Substitutions in a minibinder against an invasion associated locus B family protein

A tryptophan in a loop, just ahead of a helix bearing several charged side chains, marks this site on an invasion associated locus B family protein from Erythrobacteraceae. All structures and binding effects described here were predicted by computation, and none was measured in a laboratory.

Target sequence: MKPIYLQVTAAIAAGLGLSASAACAQQPATQPPQQTAAPDDMSWNDAPQTKGDWVYRTAGSESFAEFHSPTREMLFQMNCTADRQIFIAAASSTLAEGAITIRTETQARTLSAAAREGWRVAVLRPSDPLLDAMAITKGRFAVEMAGQPSLYLPAWAEVTRVIEDCR

Starting binder sequence: GAAELFARVEAAAERFADDYEEEGVTDEEEDRYVDEVAAIIRRLPTRKERDDAYYMVFQILAPRLGKERANDFFMGLHQAL

The 81-residue binder faced the site with its third and fourth helices. Each trial made substitutions in the reference, meaning the best design up to that point, and was compared with it.

Trial 1. Tyr55Leu + Asn71Pro. The binder's Tyr55, in helix 3, had packed against target Tyr56, Ala157 and Arg161. Its Asn71, in helix 4, had touched target Trp156 and hydrogen-bonded to the backbone of Ala155 and Ala157. Predicted affinity was much lower, and the binder could not be placed reliably. Proline lacks asparagine's hydrogen-bonding amide and strains helices, a plausible cause, although the lost ring at 55 may also have mattered.

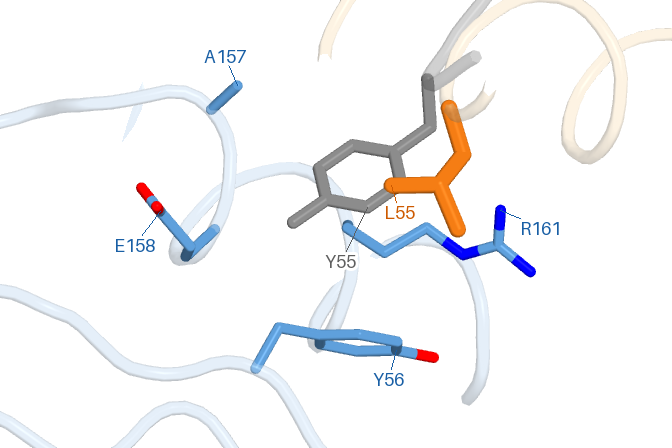
Tyr55Leu overlaid on the reference pose near target Tyr56, Ala157, Glu158 and Arg161, with the old side chain gray, the new one orange and target residues blue. Only one of the repeated predictions is pictured each time, with dashes for its possible hydrogen bonds; only those that persist from model to model count as bonds in the text.

Trial 2. Tyr55Phe + Asn71Lys removed the hydroxyl from the ring beside target Tyr56 and replaced the amide beside Trp156. The pair gave a much lower predicted affinity. Phe55 kept the tyrosine's partners, whereas Lys71 bonded to the backbone of target Ala135 and Ala155 and missed Ala157. Binder Glu68 gained a hydrogen bond to Trp156, but binder Phe58 lost touch with Glu158. The long lysine was probably a poor fit so near the target backbone.

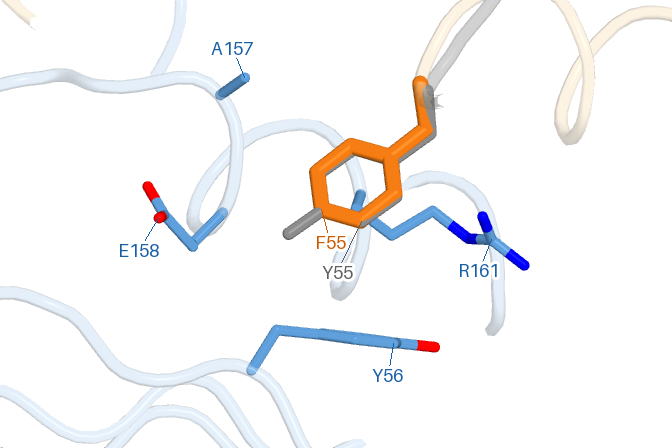
Tyr55Phe with target Tyr56, Ala157, Glu158 and Arg161.

Trial 3. Tyr55Arg + Asn71Met exchanged the same ring and backbone-binding amide for flexible chains. Predicted affinity fell far below that of the reference, with no dependable binding mode. Arginine may have been repelled by target Arg161, and methionine could not supply the amide's hydrogen bonds.

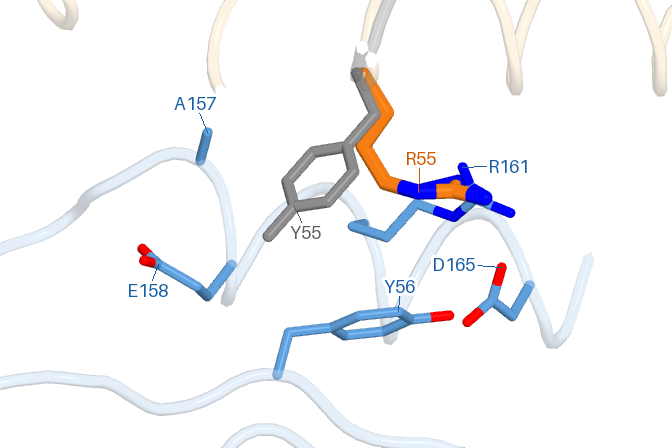
Tyr55Arg overlaid on the reference pose near target Tyr56, Ala157, Glu158, Arg161 and Asp165.

Trial 4. Asn71Trp + His78Gln changed two helix 4 residues, the asparagine bonded to the target backbone and a histidine that only grazed target Ile136. Predicted affinity was much lower, and the binder's position was uncertain. Since His78 had made so little contact, crowding by the bulky tryptophan seemed the likelier cause.

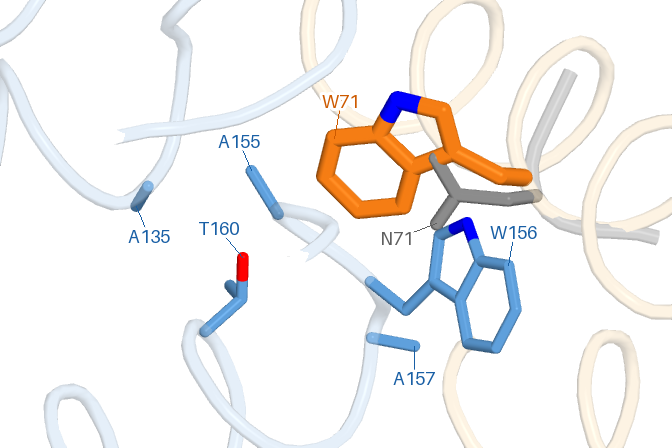
Asn71Trp with target Ala135, Ala155, Trp156, Ala157 and Thr160.

Trial 5. Tyr55Phe + Lys67Arg. Binder Tyr55 had rested on target Tyr56, Ala157 and Arg161. Lys67, in helix 4, had formed salt bridges with target Asp53 and Glu158, packed on Asp53 and Trp156, and hydrogen-bonded to the Trp54 backbone. This variant had lower predicted affinity. Phe55 added contact with Glu158, while Arg67 kept both salt bridges but lost the backbone bond. Lysine's compact charged tip may suit this spot better than arginine's broad one.

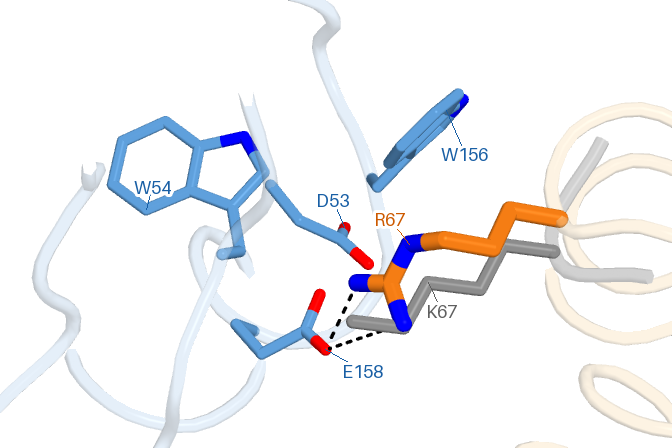
Lys67Arg with target Asp53, Trp54, Trp156 and Glu158.

Trial 6. Tyr55Phe + Phe74Tyr removed a hydroxyl from the ring beside target Tyr56 and added one to the helix 4 ring lying on target Ala157 and Thr160. Predicted affinity was higher, and this became the reference. Phe55 again reached Glu158, and Tyr74 kept the same partners. Binder His78 gained a hydrogen bond to target Glu164, while binder Met75 left Ile136. The rings may have settled more snugly around Ala157, but neither substitution could be credited alone.

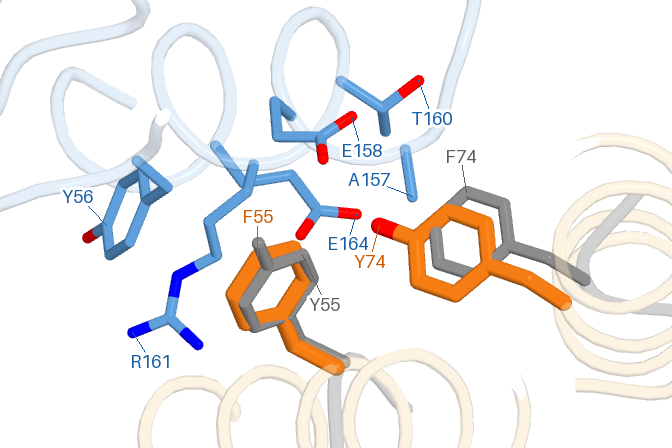
Tyr55Phe + Phe74Tyr with target Tyr56, Ala157, Glu158, Thr160, Arg161 and Glu164.

Trial 7. Arg47Lys + Phe55Tyr. Binder Arg47, in helix 3, had packed on target Arg167 and bonded to its backbone, and Phe55 had touched Tyr56, Ala157, Glu158 and Arg161. The result was lower predicted affinity. Tyr55 retained those partners, while Lys47 switched to a salt bridge and backbone bond with target Glu164. Binder Met75 regained Ile136, but Asp51 and His78 lost hydrogen bonds to target Arg161 and Glu164, respectively. Those losses may have outweighed the gains.

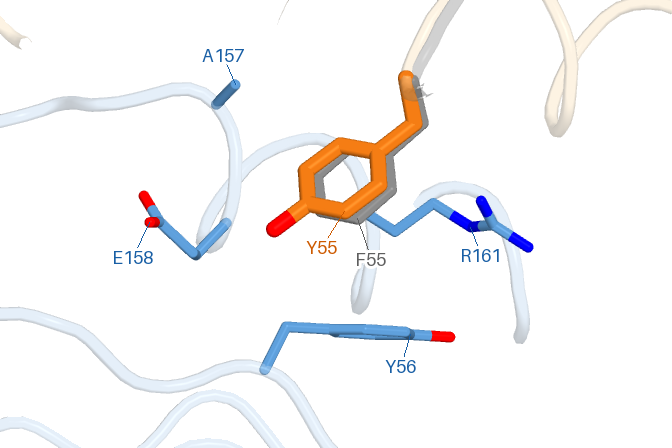
Phe55Tyr with target Tyr56, Ala157, Glu158 and Arg161.

Trial 8. Lys67Phe + Asn71Phe replaced the lysine bridging target Asp53 and Glu158 and the asparagine bonded to the Ala157 backbone. Predicted affinity dropped to a much lower level, and no convincing complex emerged. Both old residues had touched target Trp156, but aromatic rings apparently could not make up for their polar bonds.

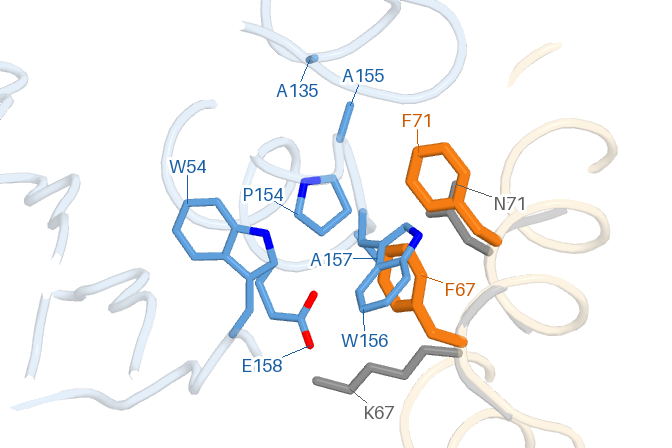
Lys67Phe + Asn71Phe overlaid on the reference pose near target Trp54, Ala135, Pro154, Ala155, Trp156, Ala157 and Glu158.

Trial 9. Asp51Leu + Tyr74Phe. Binder Asp51, in helix 3, had made a backbone hydrogen bond with target Arg161 but lay against the like-charged Glu164. Tyr74 had covered target Ala157 and Thr160. With higher predicted affinity, this variant became the reference. Leu51 packed on Arg161 and Glu164, and Phe74 kept the tyrosine's contacts. Binder Arg47 gained a salt bridge to Glu164, and His78 traded its hydrogen bond for packing on Thr160 and Glu164. Relief of charge repulsion was a likely contributor, although Asp51Leu was not tried alone.

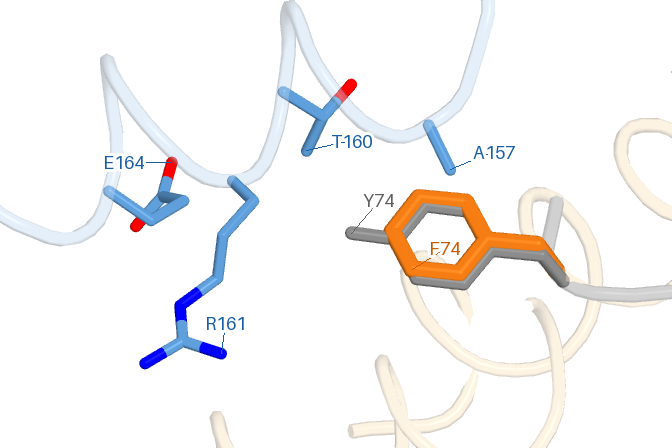
Tyr74Phe with target Ala157, Thr160, Arg161 and Glu164.

Trial 10. Ala3Arg + Tyr54Lys. Binder Ala3, in helix 1, had made no lasting target contact, and Tyr54, in helix 3, had only brushed target Thr160 and Glu164. Predicted affinity was higher, so both substitutions were carried forward. Neither new side chain touched the target consistently, though binder Arg47 gained packing on Arg167. The contacts did not clearly explain the gain; added positive charge may have complemented the acidic residues of the site.

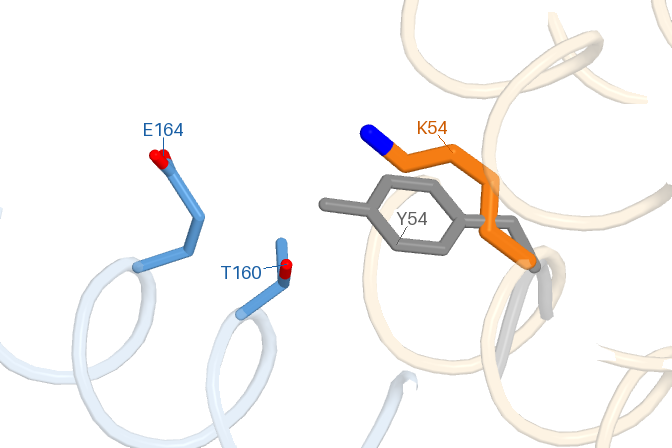
Tyr54Lys with target Thr160 and Glu164.

Trial 11. Phe58Ile + Glu68Trp. Binder Phe58, in helix 3, had packed on target Ala157 and Glu158, while Glu68, in helix 4, had scarcely met Trp156. Much lower predicted affinity followed. Trp68 packed on target Gln49 and Trp156, and binder Met75 reached Ile136. However, Ile58 touched only Ala157, and binder Phe55 lost Tyr56 and Glu158. New contacts at the edge seemingly did not offset thinner packing at the center.

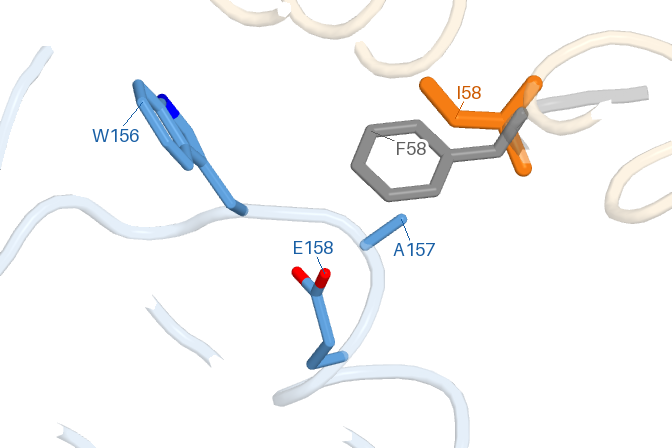
Phe58Ile with target Trp156, Ala157 and Glu158.

Trial 12. Leu51Ile + Asn71Ser altered the leucine lying on target Arg161 and Glu164 and the asparagine bonded to the Ala155 and Ala157 backbone. Predicted affinity was about the same, and the reference stayed. Ile51 packed as leucine had, and Ser71 kept the Trp156 contact and the Ala157 bond, though not the one to Ala155. Binder Lys54 took over the Glu164 salt bridge from Arg47, and His78 also bonded to Glu164. A small hydrogen-bonding side chain appeared sufficient at 71.

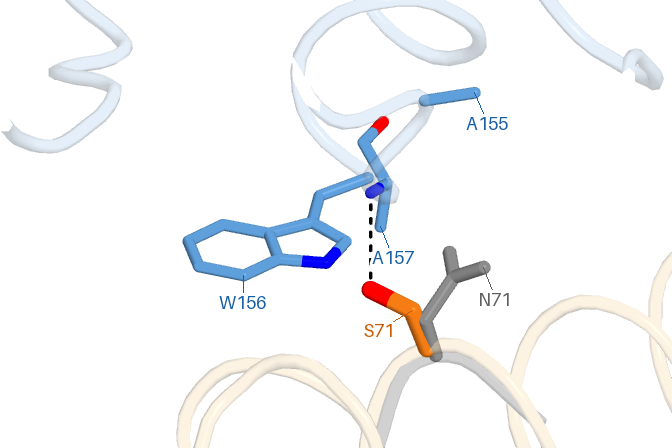
Asn71Ser with target Ala155, Trp156 and Ala157.

Trial 13. Arg47Leu + Asp52His. Binder Arg47 had held target Glu164 through a salt bridge and a backbone bond while packing on Arg167. Asp52, also in helix 3, had formed a salt bridge with target Arg161. Predicted affinity was far lower. The binder shifted, Leu47 made no stable contact, and His52 only skimmed Arg161. Losing both charge pairs probably loosened this end of the helix.

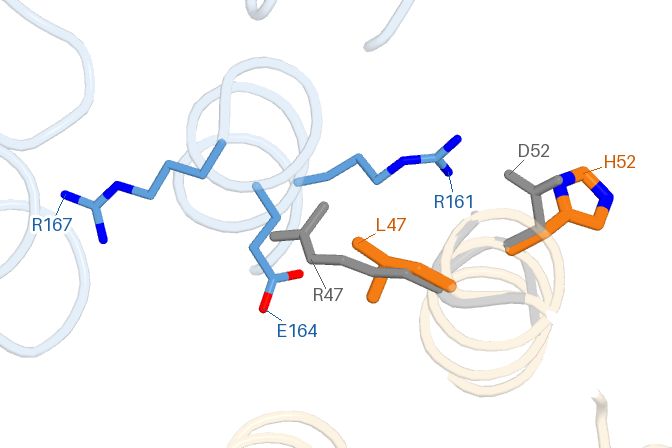
Arg47Leu + Asp52His with target Arg161, Glu164 and Arg167.

Trial 14. Phe55Leu + Phe58Tyr changed the two rings sharing target Ala157 and Glu158, the first of which also touched Tyr56 and Arg161. Together they left predicted affinity much lower. Tyr58 kept its packing and added a hydrogen bond to Glu158, but Leu55 reached only Arg161. Binder His78 lost its packing on Thr160 and Glu164, while Met75 gained Ile136. Leucine likely covered too little of the surface that a ring had spanned.

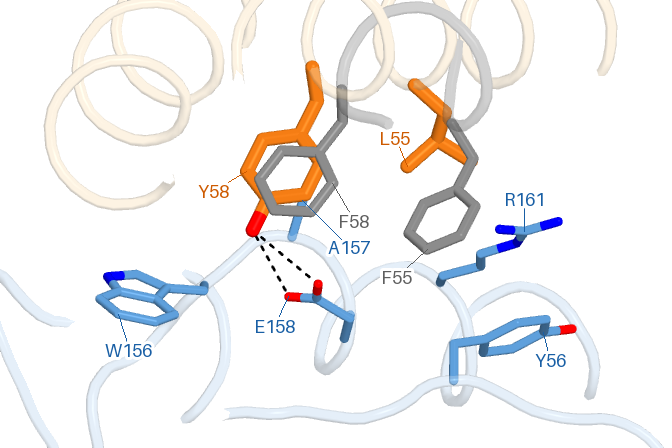
Phe55Leu + Phe58Tyr with target Tyr56, Trp156, Ala157, Glu158 and Arg161.

Trial 15. Lys48Gln + Leu51Arg. Binder Lys48, in helix 3, had sat near the like-charged target Arg161, and Leu51 had packed on Arg161 and Glu164. Predicted affinity was essentially unchanged, and neither substitution was kept. Gln48 grazed Arg161, while Arg51 packed on Glu164 and bonded to its backbone. Binder Lys54 formed a salt bridge with Glu164, as Arg47 gave up that residue and swapped its Arg167 packing for a backbone bond. These exchanges may have roughly cancelled.

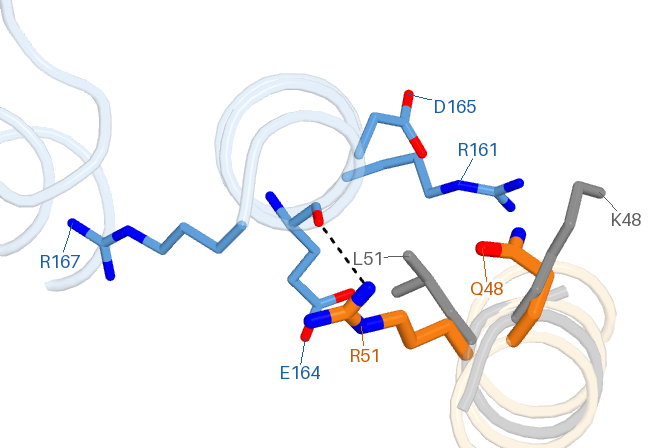
Lys48Gln + Leu51Arg with target Arg161, Glu164, Asp165 and Arg167.

The best design was that of trial 10, carrying Ala3Arg + Asp51Leu + Tyr54Lys + Tyr55Phe. Its predicted affinity was much higher than that of the starting binder, and its interface was modelled with confidence.

Final binder sequence: GARELFARVEAAAERFADDYEEEGVTDEEEDRYVDEVAAIIRRLPTRKERLDAKFMVFQILAPRLGKERANDFFMGLHQAL

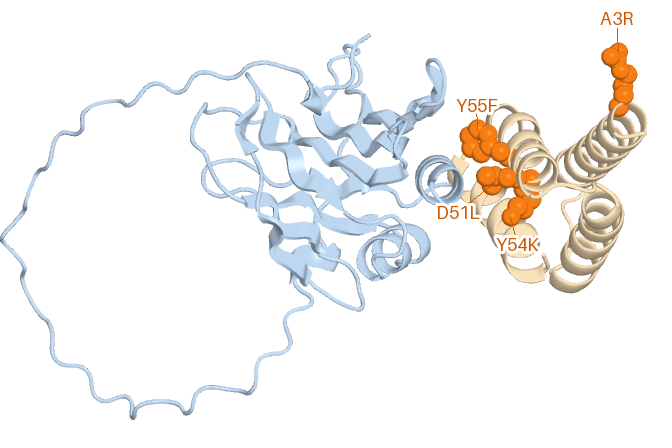
The final complex, with the target pale blue, the binder pale orange and side chains that differ from the start shown as orange spheres.

Because substitutions came in pairs, the preferences at single positions remain inferences. The predictions favored aromatic rings at binder positions 55, 58 and 74 around target Ala157, with phenylalanine at all three in the best design. Beside target Trp156, they favored Lys67 to link Asp53, Glu158 and the Trp54 backbone, and a small polar residue at 71, asparagine or serine, to bond to the Ala157 backbone. Along the target helix, they favored binder Arg47 and Asp52 as charge partners for Glu164 and Arg161, and a non-acidic residue at 51, where leucine, isoleucine and arginine fared similarly. They weighed against proline or large side chains at 71, aliphatic replacements for the rings at 55 and 58, and removal of the charges that paired with the target.